The target was the molybdopterin synthase sulfur carrier subunit from Gammaproteobacteria: MMFSIQYFASVREQLGSAGETLEASGQIHTVADLTAMLAARGGAWTVLEDRHAVLVAVDQTVADRNRALTGHEEVAFFPPMTGG

The starting binder was a nanobody: QVQLQESGGGLVQPGGSLRLSCAASGFTIGNYYMYWVRQAPEKGLEWVSTISAEGGRTYYADSVKGRFTVSRDNAKNTLYLQMNSLKPEDAAQYYCAKYDFLGFDGLYAYRGQGTQVTVSS

The two are predicted to dock like this:
């Protein structure tokens, strides 16, 4: 499975990365699974699991963490547009 | 106003234990992932631990795994860090934090003034 991942705005700045290609095992079935793999890196990466702080889009459509993944999607992590 | 106040630091001998507390006001911590970070003199902030909003997922820096335990009491709006088997390298100012992406100040923009942990024989 190969995911094209992009990190935007404050997420990009906090992670120090604009994006990556992630080759992963066949155990990733949802956005939540992908996100957990990234968060296991620790530190700033753990913020990706905080759905109040970080939103996700799959193939340019905003998605919840239960969204199914087939293994070749573009996944974007970004902050909410409005302030809380 | 969002406010965080750390307490429970002090002077301990190597091998000793401390329990830090973080009292939150101005927001409900039960809706947020919460973080512990620390800063030793002349060093940058170091991530220590993360806990999920409901408390079911926890993450630790390799340097503290097995010795530190993060927990929360959402009814008391309070975050905790149990520190066991303390080492001299654990000496630092400890902060609890909430992420704020809107401020562009970084992952740990909302933190208290911290509580000092000193480990010496």
């Amino acid at each position: 499975m190969m995911f094209s991942i992009q990190y935007f705005a404050s997420v990009r700045e906090q992670l120090g990365s604009a994006g990556e290609t992630l080759e992963a095992s066949g155990q990733i079935h949802t956005v939540a699974d992908l996100t957990a793999m990234l968060a296991a890196r620790g530190g700033a990466w753990t913020v990706l699991e905080d759905r109040h702080a970080v939103l996700v889009a799959v193939d340019q459509t905003v998605a919840d963490r239960n969204r199914a993944l087939t293994g070749h999607e573009e996944v974007a992590f970004f902050p909410p547009m409005t302030g809380g | 106003q969002v406010q965080l106040q750390e307490s429970g630091g002090g002077l301990v001998q190597p091998g000793g234990s401390l329990r830090l507390s973080c009292a939150a006001s101005g927001f409900t911590i039960g809706n947020y992932y919460m973080y512990w970070v620390r800063q030793a003199p002349e060093k940058g902030l170091e991530w220590v631990s993360t806990i999920s909003a409901e408390g079911g997922r926890t993450y630790y820096a390799d340097s503290v795994k097995g010795r530190f335990t993060v927990s929360r009491d959402n009814a008391k709006n309070t975050l905790y860090l149990q520190m066991n088997s303390l080492k001299p390298e654990d000496a630092a100012q400890y902060y609890c934090a909430k992420y704020d992406f809107l401020g562009f100040d970084g992952l740990y923009a909302y933190r208290g003034q911290g509580t000092q942990v000193t480990v010496s024989s």

The site combined helical target residues (Ser10, Gln14, Thr46, Val47, Glu49) with loops around Gly42, Asp50 and Pro79. The nanobody's CDR1 and CDR2 covered the stretch from Thr46 to Asp50, while CDR3 reached toward Ser10, Gln14, Ala53 and Pro79. Numbering is sequential along each chain, with no antibody scheme. All structures and binding outcomes here were computed rather than measured.

The first candidate changed the nanobody's tyrosine 32 to asparagine and threonine 50 to serine, and was predicted to impair binding. Thr50 in CDR2 had hydrogen-bonded to and packed against target Thr46, while Tyr32 in CDR1 only grazed target His52. Serine lacks threonine's methyl group, but without a reliable pose neither edit could be singled out.

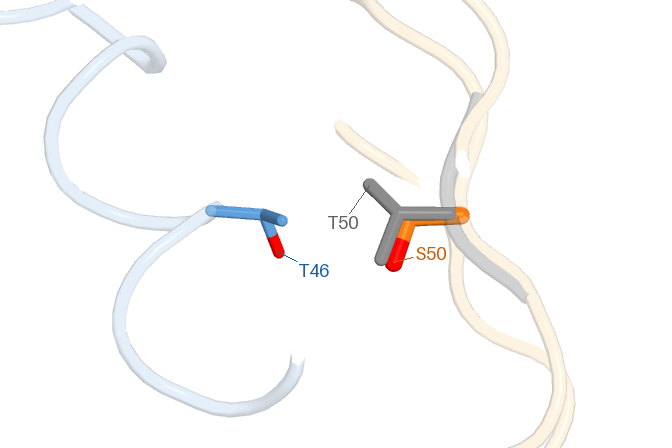
Threonine 50 to serine beside target Thr46, overlaid on the earlier pose, with the old side chain gray, the new one orange and the target blue. Each close-up shows one of several predicted models, with close polar atoms joined by dashes; the text goes by what most predictions agree on, which may be fewer bonds.

Changing tyrosine 35 to tryptophan was expected to reduce affinity. This CDR1 tyrosine had rested on target Val47. The larger indole may not have fitted there, although its placement was uncertain.

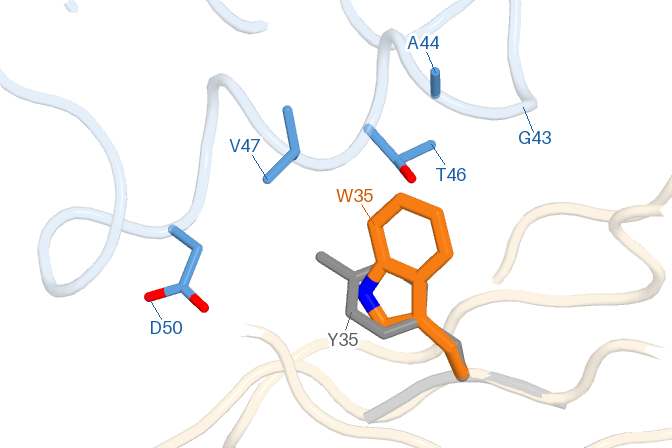
Tyrosine 35 to tryptophan near target Thr46, Val47 and Asp50.

In CDR3, phenylalanine 101 to valine with phenylalanine 104 to threonine was predicted to be neutral. Val101 still met target Ala53 but no longer reached Pro79 and Pro80, and Thr104 lost target Ser10. Those aromatic contacts apparently contributed little in this setting, and the starting design remained the current lead.

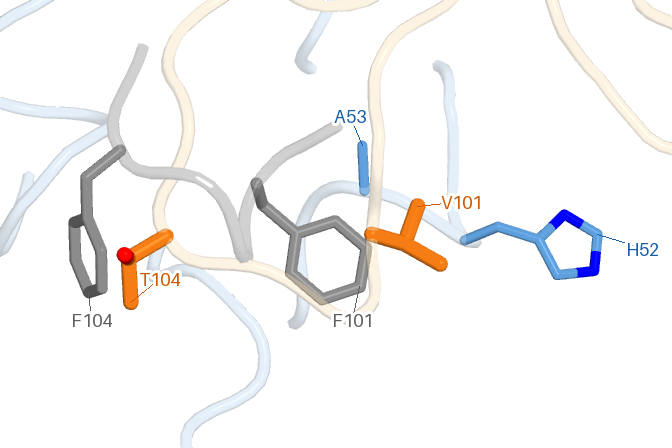
Phenylalanine 101 to valine and phenylalanine 104 to threonine near target His52 and Ala53, with the old binder overlaid on the new pose.

Editing tyrosine 33 to lysine in CDR1 was predicted to destabilize the complex. The tyrosine had lain against target Glu49 and Asp50, hydrogen-bonding to the Glu49 backbone. Despite its complementary charge, lysine gave no dependable pose.

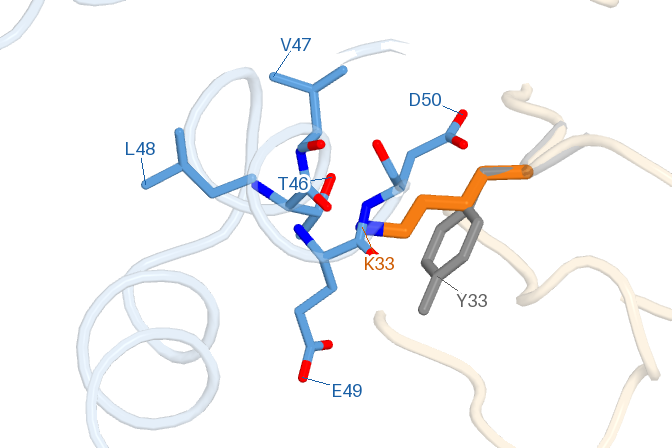
Tyrosine 33 to lysine near target Glu49 and Asp50, overlaid on the earlier pose.

Tyrosine 33 to arginine was predicted to be deleterious too. Its contacts could not be assigned, but the two results suggested that positive charge was no substitute for packing against this acidic pair.

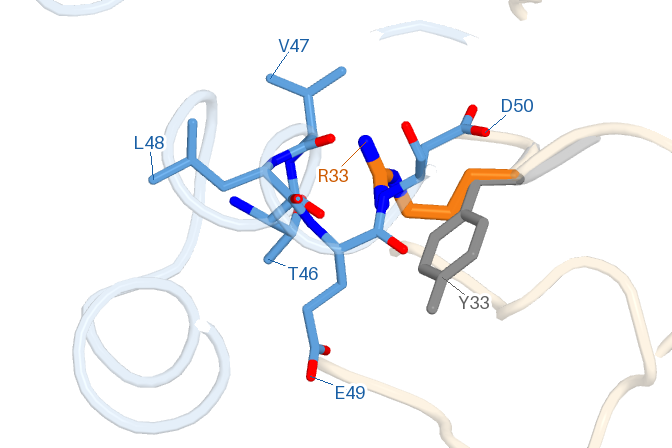
Tyrosine 33 to arginine near target Glu49 and Asp50, overlaid on the earlier pose.

Pairing tyrosine 35 to phenylalanine with tyrosine 99 to aspartate was expected to reduce affinity. Both rings had touched target Val47, and Tyr99 in CDR3 also met target Gln14 and Ala53. A carboxylate beside valine could be costly to bury, though the pose was unresolved and either edit might have been responsible.

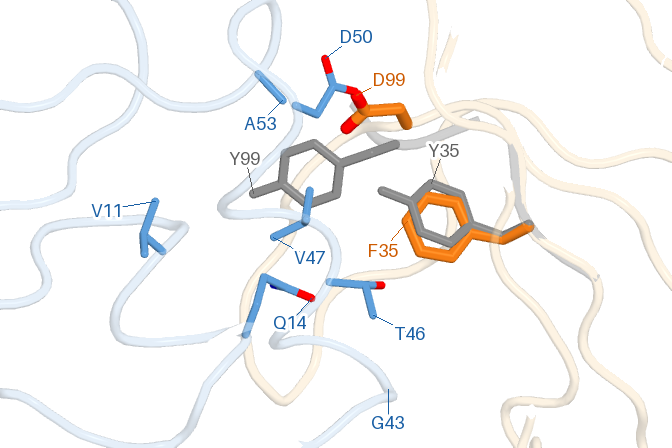
Tyrosine 99 to aspartate and tyrosine 35 to phenylalanine near target Gln14 and Val47, overlaid on the earlier pose.

Asparagine 31 to aspartate with tyrosine 33 to leucine was predicted to improve binding. Where Asn31 had only brushed target His52, Asp31 packed against it and made a hydrogen bond through its own backbone. Leu33 lost the tyrosine's hydrogen bond but still covered target Glu49 and Asp50. Elsewhere, binder Glu54 gained a salt bridge to target Arg51, and binder Tyr59 settled against target Glu49. Both edits entered the current lead, their separate contributions unknown.

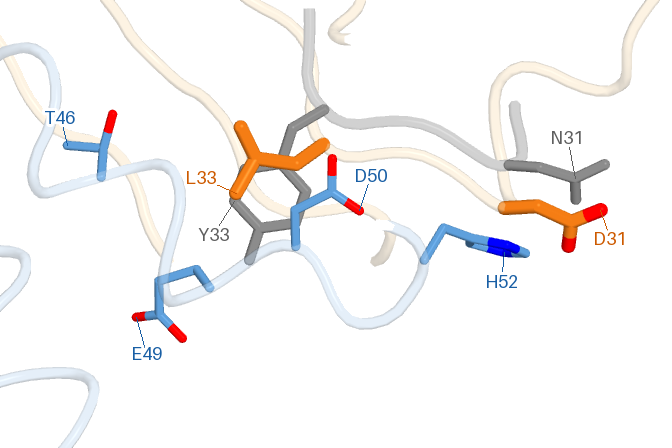
Tyrosine 33 to leucine and asparagine 31 to aspartate near target Glu49, Asp50 and His52.

Combining leucine 33 to aspartate, tyrosine 59 to leucine and leucine 107 to glycine was predicted to impair binding severely. Tyr59 in CDR2 had spanned target Ala39, Ala40 and Thr46 and hydrogen-bonded to Glu49, while Leu107 in CDR3 covered target Ala44 and Val47. No convincing pose emerged, plausibly because packing was stripped away and an acid introduced beside target Glu49 and Asp50.

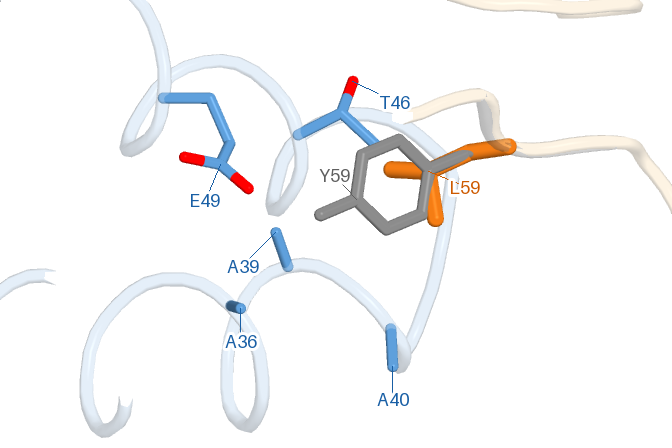
Tyrosine 59 to leucine near target Ala39, Ala40 and Glu49, overlaid on the earlier pose.

Leucine 33 to asparagine with tyrosine 59 to glutamate was expected to reduce affinity sharply. Both original residues had leaned on target Glu49. The new geometry was uncertain, but Glu59 would have replaced a hydrogen-bond donor with a repelling charge.

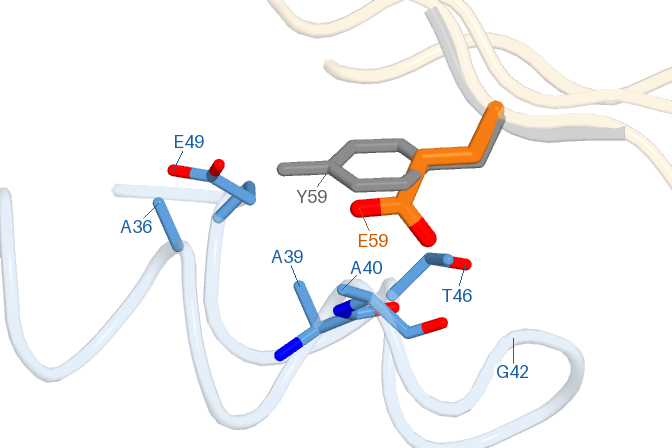
Tyrosine 59 to glutamate near target Thr46 and Glu49, overlaid on the earlier pose.

On its own, threonine 50 to isoleucine was predicted to be strongly deleterious. Isoleucine is bulkier and cannot make threonine's hydrogen bond to target Thr46. Either difference could have mattered, and the complex could not be modelled with confidence.

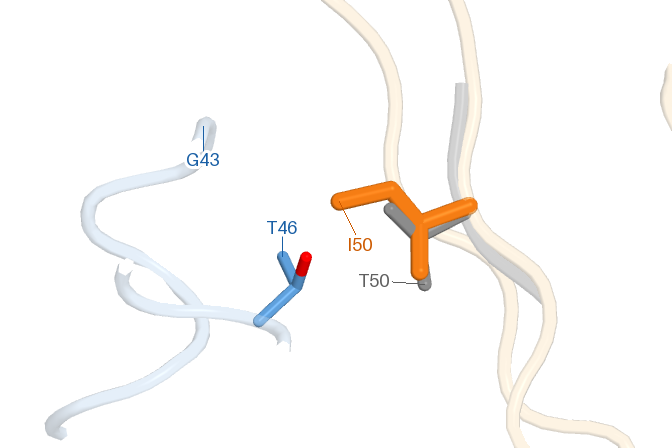
Threonine 50 to isoleucine near target Gly43 and Thr46, overlaid on the earlier pose.

Shortening leucine 102 to valine was expected to enhance affinity. This CDR3 residue lost its contact with target Met81, while binder Phe104 regained one with target Ser10. That exchange did not clearly explain the gain. Val102 joined the current lead.

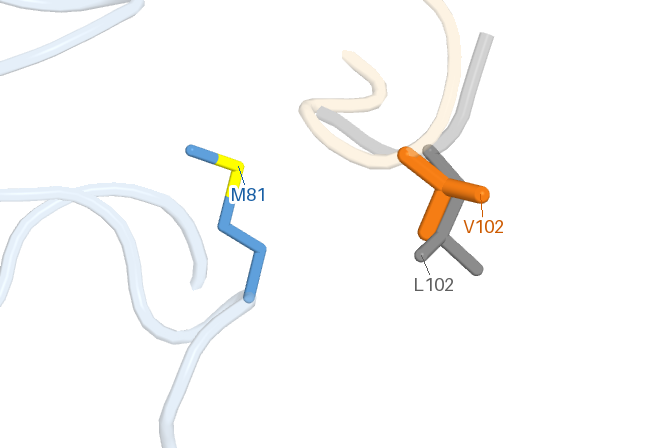
Leucine 102 to valine beside target Met81.

The next candidate carried tyrosine 32 to phenylalanine, glutamate 54 to glycine and phenylalanine 104 to leucine, and was predicted to destabilize the complex. Phe32 stayed against target His52, but Gly54 forfeited the salt bridge to target Arg51 and Leu104 left target Ser10. Binder Phe101 also slipped off target His52 and Ala53, so the cost may have been shared.

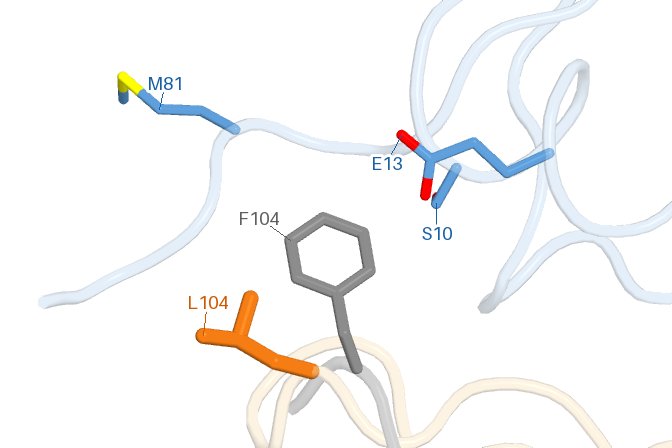
Phenylalanine 104 to leucine near target Ser10, Glu13 and Met81.

Leucine 33 to tyrosine with aspartate 100 to serine was predicted to impair binding. Tyr33 added hydrogen bonds to target Glu49, and position 100 had no persistent contact before or after. Perhaps losses in CDR3 outweighed those bonds, since Phe101 parted from target His52 and Phe104 from target Ser10.

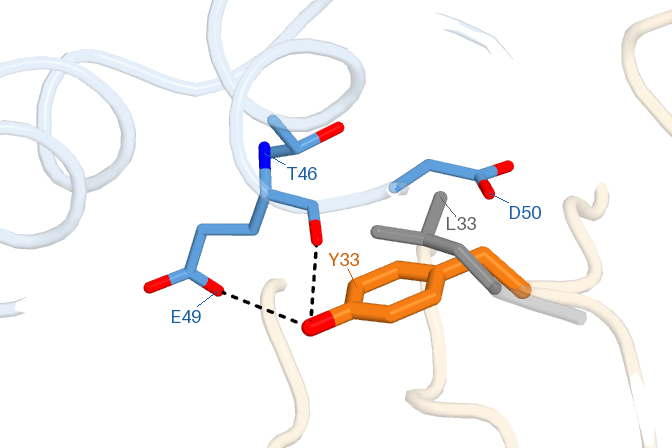
Leucine 33 to tyrosine near target Thr46, Glu49 and Asp50.

Together, leucine 33 to tyrosine, tyrosine 99 to alanine and aspartate 100 to serine were predicted to be beneficial. Only Ala99 distinguished this candidate from the previous one, so it made the difference in this background. It kept contact with target Val47 but gave up Gln14 and Ala53. Binder Phe101 now lay among target Ser10, Val11, Gln14, Val47, Ala53 and Val54, suggesting that removing one ring had made room for another. Binder Tyr33 and Tyr35 hydrogen-bonded to target Glu49 and Asp50, respectively. All three edits passed into the current lead.

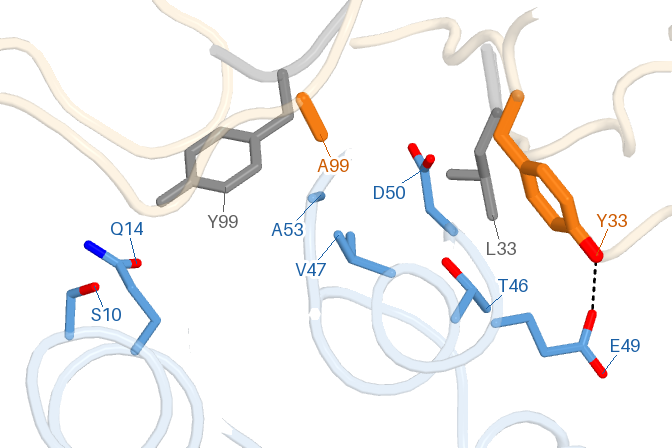
Tyrosine 99 to alanine and leucine 33 to tyrosine near target Gln14, Val47, Glu49 and Asp50.

Phenylalanine 101 to tyrosine with leucine 107 to serine was expected to reduce affinity greatly. Tyr101 abandoned the phenylalanine's pocket for target Thr82, and Ser107 lost target Ala44 and Val47. Hydroxyl groups probably suited these largely nonpolar surfaces poorly, though the edits were not separated.

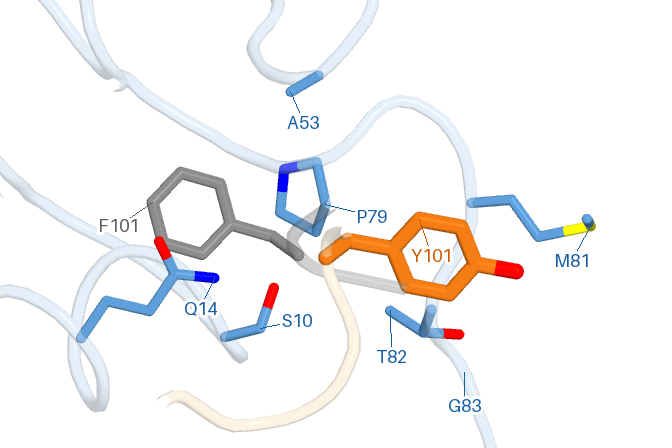
Phenylalanine 101 to tyrosine near target Ser10, Ala53 and Thr82.

Threonine 50 to asparagine was predicted to destabilize the complex markedly. Asn50 scarcely reached target Thr46 and made no hydrogen bond to it, while binder Tyr59 lost target Ala40. Taken with isoleucine and, less cleanly, serine, this suggested that both threonine's hydroxyl and its compact branched shape mattered.

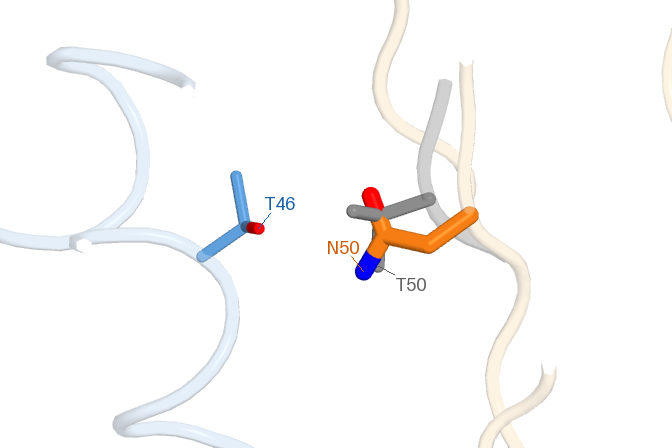
Threonine 50 to asparagine beside target Thr46.

In CDR2, arginine 57 to asparagine was predicted to impair binding substantially. The arginine had lain along target Glu49 and formed a salt bridge with it. A short, neutral amide cannot supply that pairing, which may explain why no trustworthy pose was found.

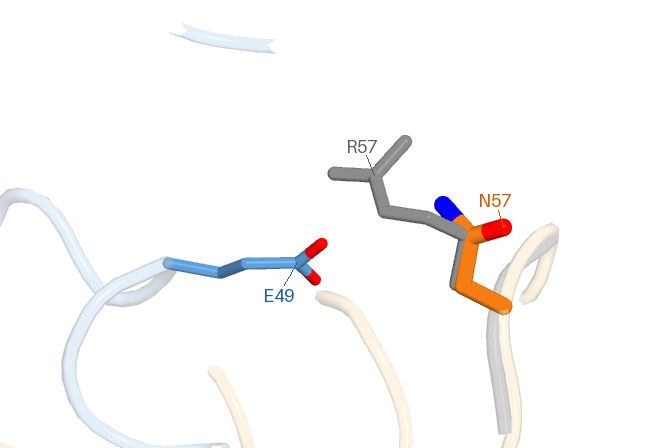
Arginine 57 to asparagine beside target Glu49, overlaid on the earlier pose.

A candidate with tyrosine 59 to histidine, phenylalanine 101 to tryptophan and tyrosine 108 to leucine was predicted to be highly deleterious. His59 kept the hydrogen bond to target Glu49 but lost packing there and at Ala40. Trp101 traded target Gln14, Val47 and Val54 for Pro79, Pro80 and a hydrogen bond to the Ala53 backbone, perhaps being too large for the pocket. Leu108 lost only glancing contacts.

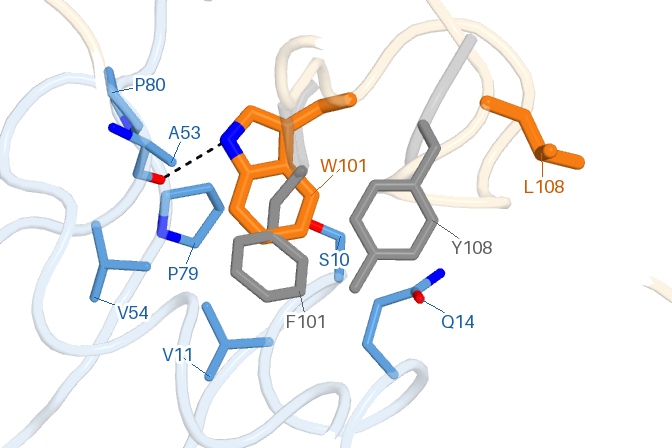
Phenylalanine 101 to tryptophan and tyrosine 108 to leucine, with target Val11, Ala53, Pro79 and Pro80.

Changing tyrosine 35 to leucine, tyrosine 59 to arginine and leucine 107 to asparagine was expected to reduce affinity steeply. The original side chains had covered target Ala39, Ala40, Ala44 and Val47 and hydrogen-bonded to Glu49 and Asp50. Much of that was probably disrupted, although the new pose was too uncertain to read.

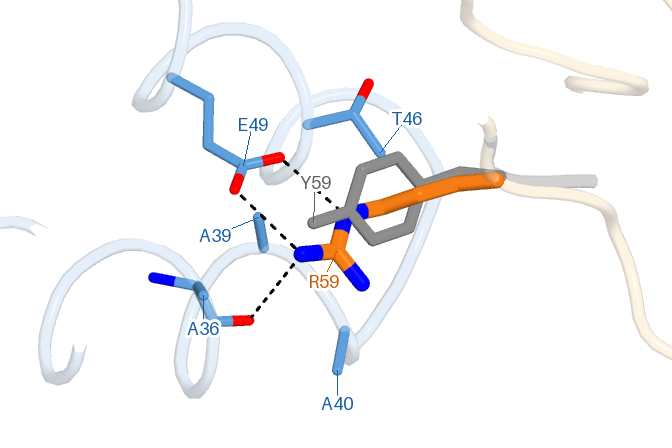
Tyrosine 59 to arginine near target Ala39, Ala40, Thr46 and Glu49.

The best design in the series differed from the start by Asp31, Ala99, Ser100 and Val102. It was predicted to bind far better, with moderate confidence in its modelled interface: QVQLQESGGGLVQPGGSLRLSCAASGFTIGDYYMYWVRQAPEKGLEWVSTISAEGGRTYYADSVKGRFTVSRDNAKNTLYLQMNSLKPEDAAQYYCAKASFVGFDGLYAYRGQGTQVTVSS

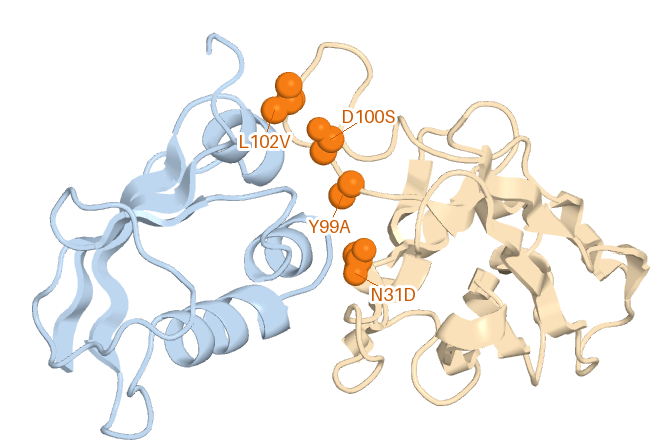
The whole final complex, with the target pale blue, the binder pale orange and side chains that differ from the start as orange spheres.

Overall, the predictions favored a binder that surrounded target Thr46 to Asp50 with close packing and well-placed polar groups. Single edits gave the clearest support to binder Thr50 against target Thr46, Arg57 paired with target Glu49, and Tyr35 over target Val47. Combined edits pointed to tyrosine at binder position 59, tyrosine or leucine at 33, leucine at 107 and, tentatively, aspartate at 31. In CDR3, the models preferred a small alanine at 99, valine at 102, and phenylalanine at 101 in the pocket lined by target Val11, Val47 and Val54. They disfavored charge at binder position 33, extra bulk at 35, and the tested replacements for Thr50 and Arg57, along with combinations that removed Tyr59, enlarged Phe101 or took away the nonpolar side chain of Leu107.